# Tuning a minibinder against an AraC/XylS-type helix-turn-helix protein

The target is an HTH araC/xylS-type domain-containing protein from Collinsella, and the sequence used here may be just one domain of it. The binding site is a mostly helical surface where hydrophobic side chains lie among polar and charged ones.

Target sequence: MLADLCAALITHLIRSNEPDIASQESVKKDSELVGRIHEYVAQHYREGRLSALADELGYDTSYLSAYIKRETAHTFKQLVNEERMRHAIRMLRNSQEPIYKIAQNVGISNLTQFYRRFHEYAGMTPQEYRTSPLR

Starting minibinder, 70 residues: MSEEQEIGYEILDPLLDEIFRDGSLSESSREIAKILAELADDDDPNFSKNIHIVANPESVEALYKLPDDD

Here is the predicted structure of the unmutated complex.
């Protein structure tokens, strides 16, 4: 009885607390733009350029750069690098590809730069990661 | 990618693993990594030659030795 009343009350409160239309439209517009930025990074992490994204979206590149930093706390390059490292980790776990081929696959042609960026991201080398019992 | 470039990367990979595995960012380790990055630039027309120089144990030993005089 009491638990059922609490659940019904919570459901009612959630419905009653929808933001007003103007706030909803502003939040929705920003959500959609951030979503499109992440979608572009997910699709184009190998070769993506901020200027190309800005052109696609119809924004000034400097504006979009500041927007990304403000909304995600990351630069465009940082978002791209994180996506590259996530893909590299999957390849390290799911294949026996040589490290240099993994680097090329994720869009980093310089193997030394790949080692540096991966070490910064994961705290270890790609070879250490591959042989580590990490989950 | 040429066969020589693949061999160069296979030689370079264990050297990079050893350098970065220590997790040390000492000035010496950074300088060696910088030299390796410059020598392993695959846009460099001397890429294969540079990799063989870096992979030579005597060349690696020379990179770790500093002159005593300034």
């Amino acid at each position: 009885m009491l638990a059922d009343l609490c659940a019904a009350l919570i459901t009612h409160l959630i419905r009653s607390n929808e933001p007003d239309i103007a706030s909803q439209e502003s939040v929705k517009k920003d959500s959609e733009l951030v979503g499109r930025i992440h979608e572009y990074v997910a699709q184009h992490y190998r070769e993506g350029r901020l200027s190309a994204l800005a052109d696609e979206l119809g924004y000034d590149t400097s504006y979009l750069s500041a927007y990304i930093k403000r909304e995600t706390a990351h630069t465009f390059k940082q978002l791209v690098n994180e996506e590259r490292m996530r893909h590299a980790i999957r390849m390290l776990r799911n294949s026996q590809e040589p490290i240099y081929k993994i680097a090329q696959n994720v869009g980093i042609s310089n193997l030394t730069q790949f080692y540096r960026r991966f070490h910064e991201y994961a705290g270890m080398t790609p070879q250490e990661y591959r042989t580590s019992p990490l989950r | 990618m040429s066969e020589e470039q693949e061999i160069g990367y296979e030689i370079l990979d264990p050297l990079l693993d050893e350098i970065f595995r220590d997790g040390s960012l000492s000035e010496s380790s950074r300088e060696i990594a910088k030299i390796l990055a410059e020598l392993a630039d695959d846009d460099d027309p001397n890429f294969s030659k540079n990799i063989h120089i870096v992979a030579n144990p005597e060349s690696v030993e020379a990179l770790y030795k500093l002159p005593d005089d300034d």

At the start, the binder relies on its first helix. Its Glu6 and Tyr9 lie against target Tyr100, its Asp13 hydrogen-bonds to target Tyr115 and Gln127, and its Leu16 and Phe20 together cover target Leu111, Thr112, Tyr115, Arg116 and His119.

All structures and outcomes here are computed, not measured, with each effect judged by how a predicted interface is rated.

## 1. p.Asp41Ser

Binder Asp41 sits in a loop and only grazes target Asn110. With serine there, the design is a far better predicted binder, and the substitution is carried forward.

Ser41 has no lasting contact with the target, but the binder shifts position. Its Asn50 now hydrogen-bonds to target Thr112, while target Arg116 gains a hydrogen bond with the backbone of binder Leu66 and a salt bridge with binder Asp68. In exchange, binder Tyr9 and Asp13 lose hydrogen bonds to the target's Ser109 backbone and Gln127, respectively, and binder Arg21 loses its salt bridge to target Glu128. The benefit probably comes from the new pose, which draws on more than the first helix.

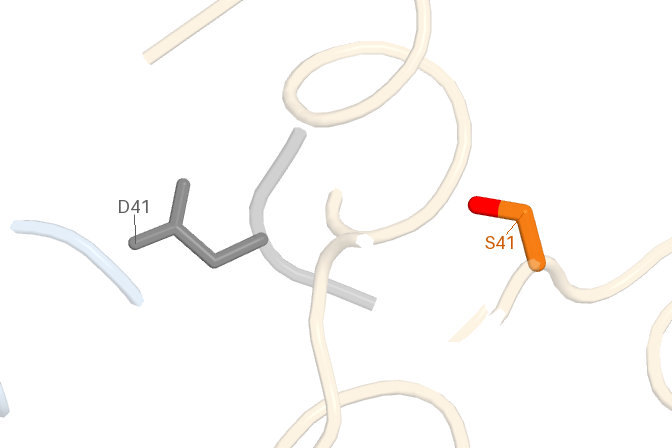
Close-up of p.Asp41Ser with the old binder laid onto the new pose, the old side chain gray and the new one orange; target residues, otherwise blue, are too distant to appear. Each close-up shows one of several predicted models, with close polar atoms joined by dashes; the discussion ignores those that don't recur across predictions.

## 2. p.Pro57Ala

Pro57, in a binder loop, has no stable contact with the target. Alanine makes a better predicted binder and joins Ser41 in the best design so far.

Ala57 does not engage the target either. Elsewhere, binder Asp69 gains a hydrogen bond to target Asn110, and binder Asp68 stops resting against target Arg117. Removing a rigid proline may let the binder's tail settle differently.

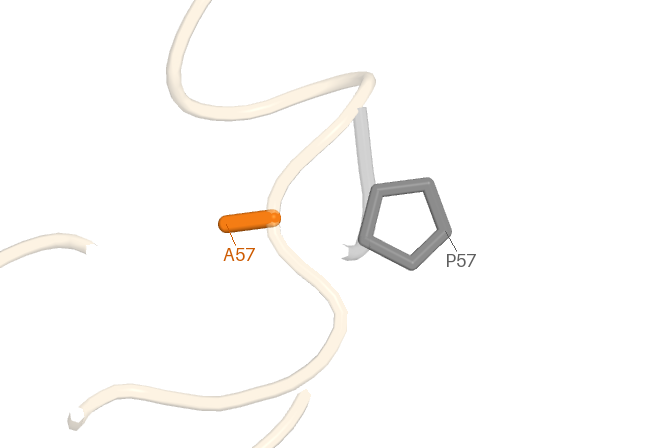
Close-up of p.Pro57Ala, with no target residue near enough to draw.

## 3. p.Ile53Val

Ile53 belongs to the binder's third helix and has no consistent partner on the target. Trimming it to valine leaves predicted binding about the same, so isoleucine stays. Valine also stays out of the interface, which may be why the missing carbon matters little.

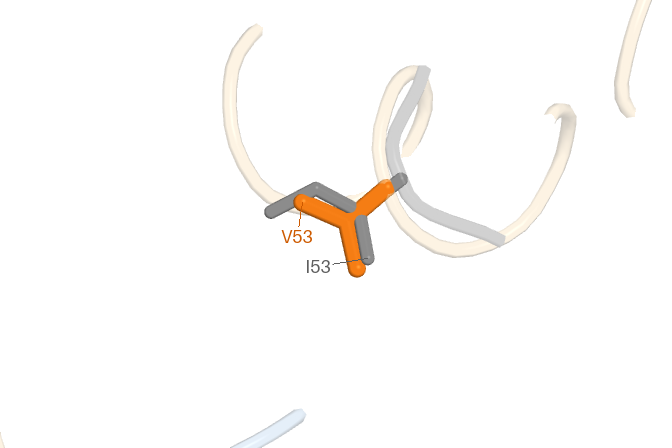
The p.Ile53Val substitution, with no target residue in range.

## 4. p.Ala62Pro

Proline replaces Ala62, a residue in the binder's fourth helix that makes no regular target contact. The result is neither a better nor a poorer predicted binder and is set aside. Pro62 adds no contact. Proline often disrupts helices, and the contacts do not explain why it is tolerated here.

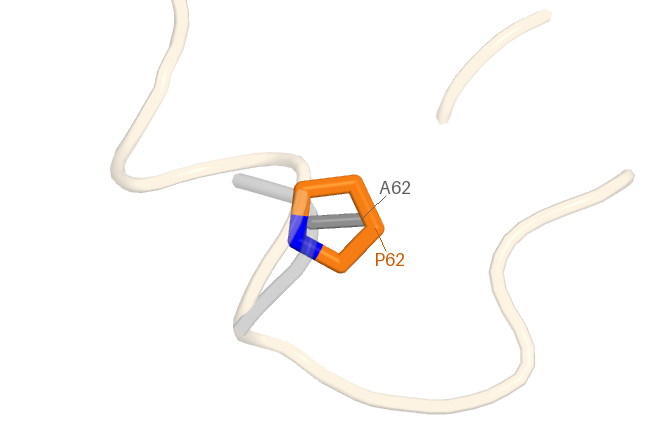
The p.Ala62Pro substitution, too far from the target for any of its residues to appear.

## 5. p.Phe20Tyr

Phe20, on the binder's first helix, nestles against target Tyr115, Arg116 and His119. Tyrosine gives a poorer predicted binder, so phenylalanine is retained.

The new ring touches the same residues, leaving no lost contact to account for the drop. One possibility is that the added hydroxyl is partly shielded from water without finding a hydrogen-bond partner.

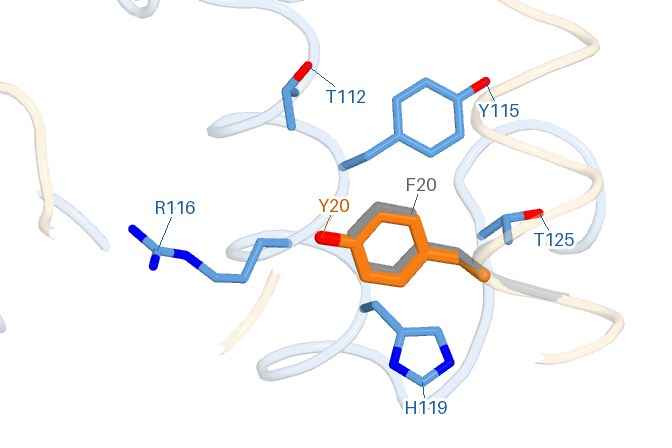
Close-up of p.Phe20Tyr with target Thr112, Tyr115, Arg116, His119 and Thr125.

## 6. p.Pro14Ala

Pro14 lies within the binder's first helix, without a steady hold on the target. The alanine version is a better predicted binder and becomes the best design so far.

Ala14 adds no contact, so the effect is presumably indirect. Proline lacks the backbone NH that helical hydrogen bonding needs, and alanine may steady the helix carrying binder Asp13, Leu16 and Phe20.

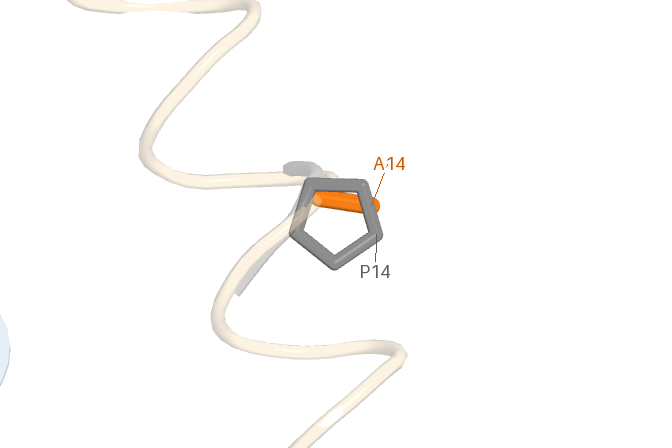
Close-up of p.Pro14Ala, with no target residue close enough to show.

## 7. p.Tyr9Trp

Binder Tyr9, early in the first helix, leans on target Tyr100. With tryptophan, predicted binding is essentially unchanged, and the substitution is not kept.

Trp9 reaches target Leu111 as well as Tyr100. Binder Asn50 also meets target Leu111 and hydrogen-bonds to its backbone, and binder Asp13 regains its bond to target Gln127. Extra contacts evidently need not improve a prediction.

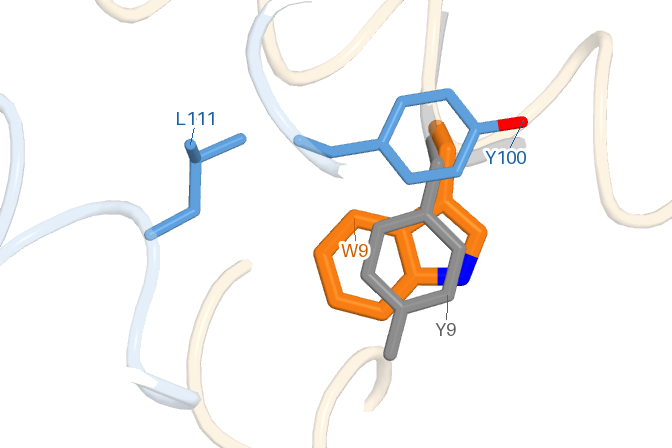
The p.Tyr9Trp substitution beside target Tyr100 and Leu111.

## 8. p.Tyr9Phe

This substitution removes the hydroxyl from the same binder ring that rests on target Tyr100. The design is a comparable predicted binder, so Tyr9 remains.

Phe9 preserves that contact, and the bond from binder Asp13 to target Gln127 again returns. An aromatic ring seems sufficient here, with or without a polar group.

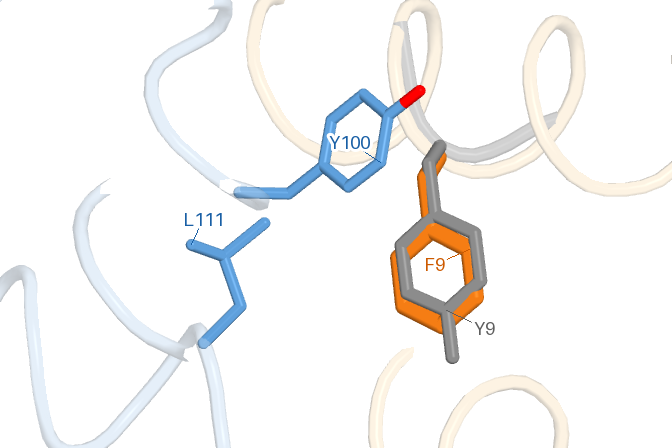
The p.Tyr9Phe substitution beside target Tyr100 and Leu111.

## 9. p.Leu16Trp

Leu16, on the binder's first helix, fits against target Leu111, Thr112 and Tyr115. Tryptophan produces a far poorer predicted binder and is dropped.

Trp16 keeps target Thr112 and Tyr115 but loses Leu111, which binder Asn50 now touches. Binder Leu63 also comes away from target Thr112. The fused rings are probably too bulky for this space and disturb the packing around it.

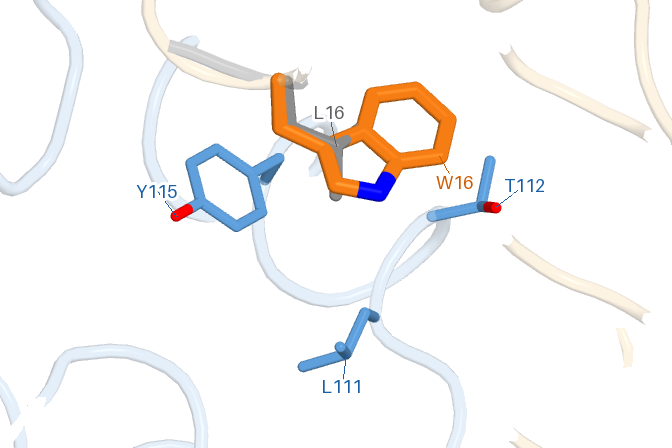
Close-up of p.Leu16Trp with target Leu111, Thr112 and Tyr115.

## 10. p.Asp13Phe

Binder Asp13, also on the first helix, touches target Ile99 and hydrogen-bonds to the backbone of target Tyr100. Both its side chain and its backbone bond to target Tyr115. Swapping in phenylalanine makes a much poorer predicted binder, so aspartate stays.

Phe13 lies against target Ile99, Tyr100, Leu111 and Tyr115, but the position's hydrogen bonds vanish. Binder Leu12 and Leu16 also lose touch with target Leu111. Gains elsewhere, including a bond from binder Asp17 to target Tyr115, apparently cannot replace a small polar anchor.

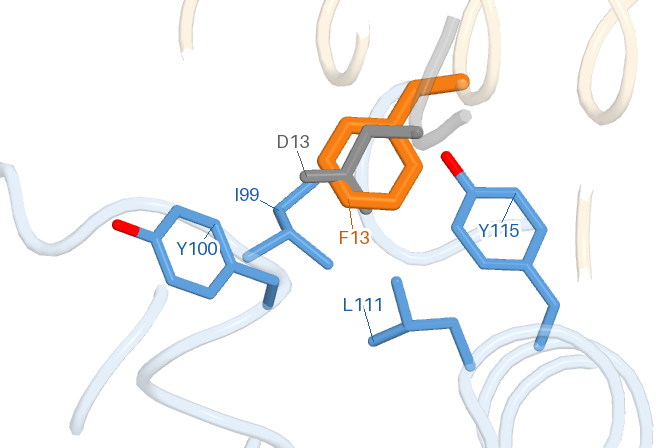
Close-up of p.Asp13Phe with target Ile99, Tyr100, Leu111 and Tyr115.

## 11. p.Phe20Ser

Serine replaces the ring of binder Phe20, which covers target Tyr115, Arg116 and His119. This is a far poorer predicted binder than the best design so far, and it is discarded.

The binder can no longer be placed reliably, so its new contacts are unknown. Together with the tyrosine result, this suggests that the position needs a large, fully nonpolar side chain.

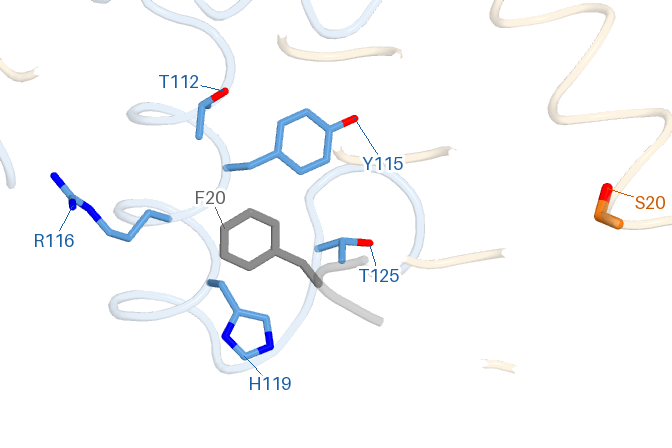
The p.Phe20Ser variant laid onto the earlier design's pose, with target Thr112, Tyr115, Arg116, His119 and Thr125.

## 12. p.Glu6Gln

Glu6, near the start of the binder's first helix, now only brushes target Tyr100 and Lys101. Glutamine makes no real difference to predicted binding and is not adopted. Gln6 skims target Tyr100 alone, so the negative charge seems to contribute little at this edge.

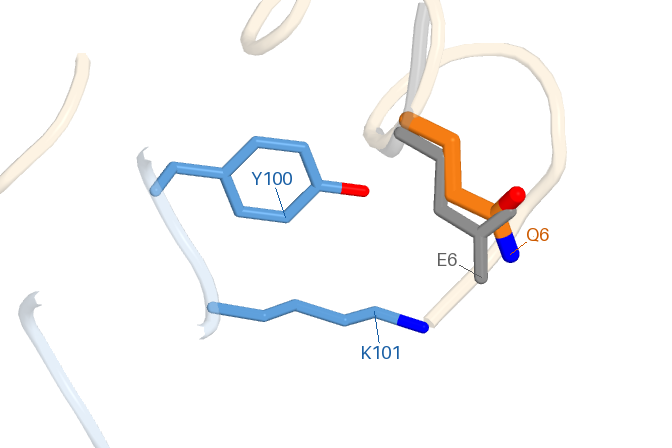
The p.Glu6Gln substitution near target Tyr100 and Lys101.

## 13. p.Leu16Phe

Phenylalanine takes the place of binder Leu16 against target Leu111, Thr112 and Tyr115. As a predicted binder, the design is level with the best so far, which keeps its leucine.

Phe16 holds the same partners. Binder Asp13 gains a hydrogen bond to the backbone of target Ile99, while binder Asp68 loses its salt bridge to target Arg116. A single ring appears to fit where tryptophan does not.

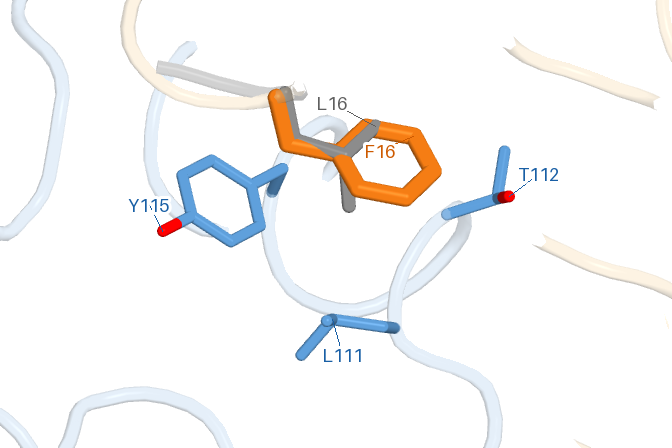
Close-up of p.Leu16Phe with target Leu111, Thr112 and Tyr115.

## 14. p.Leu66Glu

Leu66, in the binder's tail, hydrogen-bonds through its backbone to target Arg116. Glutamate yields about as good a predicted binder and is not carried forward.

Despite their opposite charges, binder Glu66 hardly meets target Arg116. A new hydrogen bond from the backbone of binder Asp69 to target Gln113 may offset the lost one.

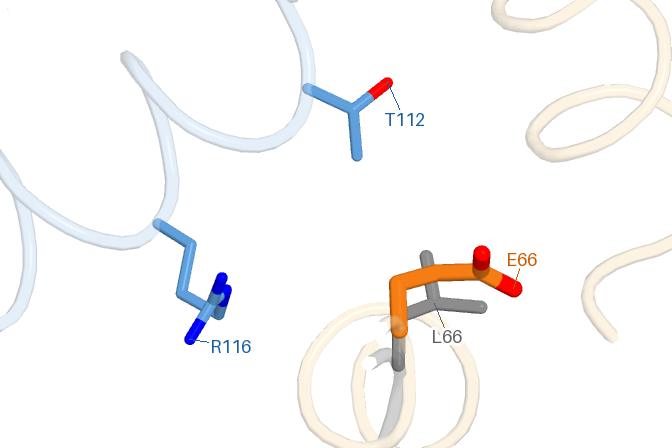
The p.Leu66Glu substitution near target Thr112 and Arg116.

## 15. p.Asn46Phe

Asn46, on the binder's third helix, makes glancing contact with target Ser109 and Asn110. A poorer predicted binder results from phenylalanine, so asparagine remains.

Phe46 presses against target Ser109, Asn110 and Leu111. Binder Asn50 and Asp68 gain hydrogen bonds to the target's Leu111 backbone and Gln113, respectively, while binder Asp69 leaves target Gln113. The contacts do not clearly explain the decline, though covering a polar loop with a hydrophobic ring may be costly.

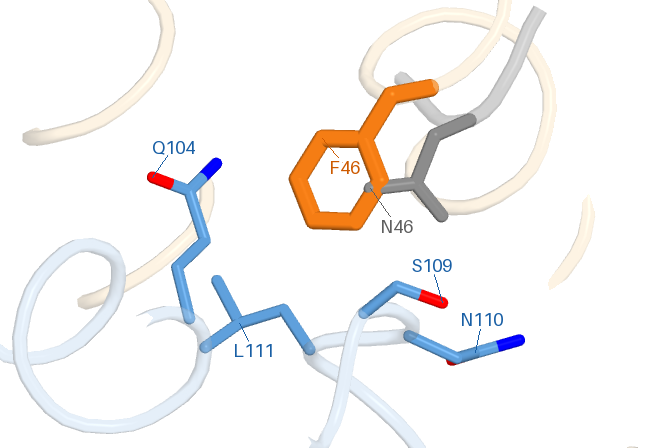
Close-up of p.Asn46Phe with target Gln104, Ser109, Asn110 and Leu111.

## 16. p.Tyr64Leu

Tyr64, on the binder's fourth helix, lies against target Arg116 and Glu120 and hydrogen-bonds to target His119. Predicted binding holds roughly steady with leucine, and tyrosine is kept.

Leu64 touches only target Arg116, which loses its hydrogen bonds to the backbones of binder Leu63 and Leu66. These interactions seem more dispensable than they look.

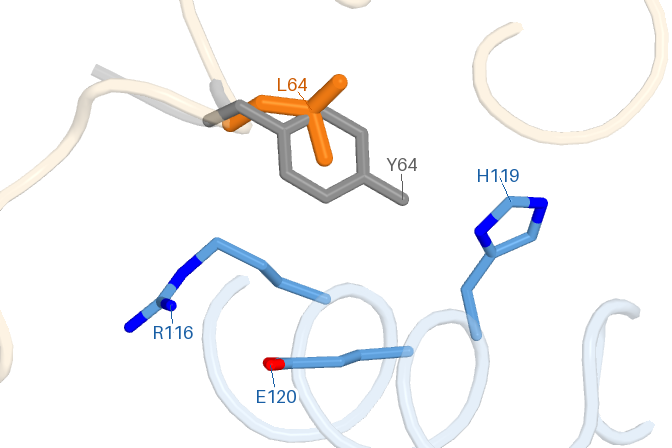
Close-up of p.Tyr64Leu with target Arg116, His119 and Glu120.

## The resulting design

The best design overall is design 6, p.Pro14Ala/p.Asp41Ser/p.Pro57Ala. It is a far better predicted binder than the start, and its interface is modelled with confidence.

Final sequence: MSEEQEIGYEILDALLDEIFRDGSLSESSREIAKILAELASDDDPNFSKNIHIVANAESVEALYKLPDDD

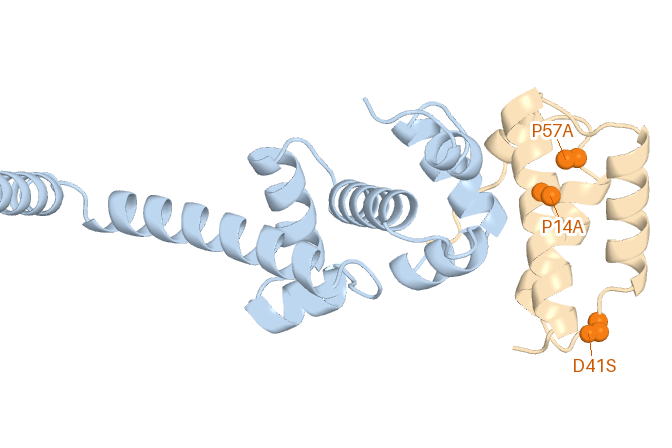
The whole final complex, with the target pale blue, the binder pale orange and the side chains that differ from the start as orange spheres.

## What this target wants from a binder

The predictions favor a helix laid across target Tyr115 and anchored by binder positions 13, 16 and 20. Position 13 suits a small hydrogen-bond acceptor such as aspartate. Position 16 takes leucine or phenylalanine, either of which reaches target Leu111, and position 20 does best with phenylalanine. At binder position 9, each aromatic residue tried serves against target Tyr100.

They also favor a pose in which binder Asn50 bonds to target Thr112 and the acidic tail pairs with target Arg84, Arg116 and Arg117, although binder positions 64 and 66 tolerate change. Serine at binder position 41 and alanines at 14 and 57 all help without steady target contacts, so residues outside the interface deserve attention.

On the binder, the predictions argue against tryptophan at 16, tyrosine or serine at 20, and phenylalanine at 13 or 46, even where the new ring touches more of the target.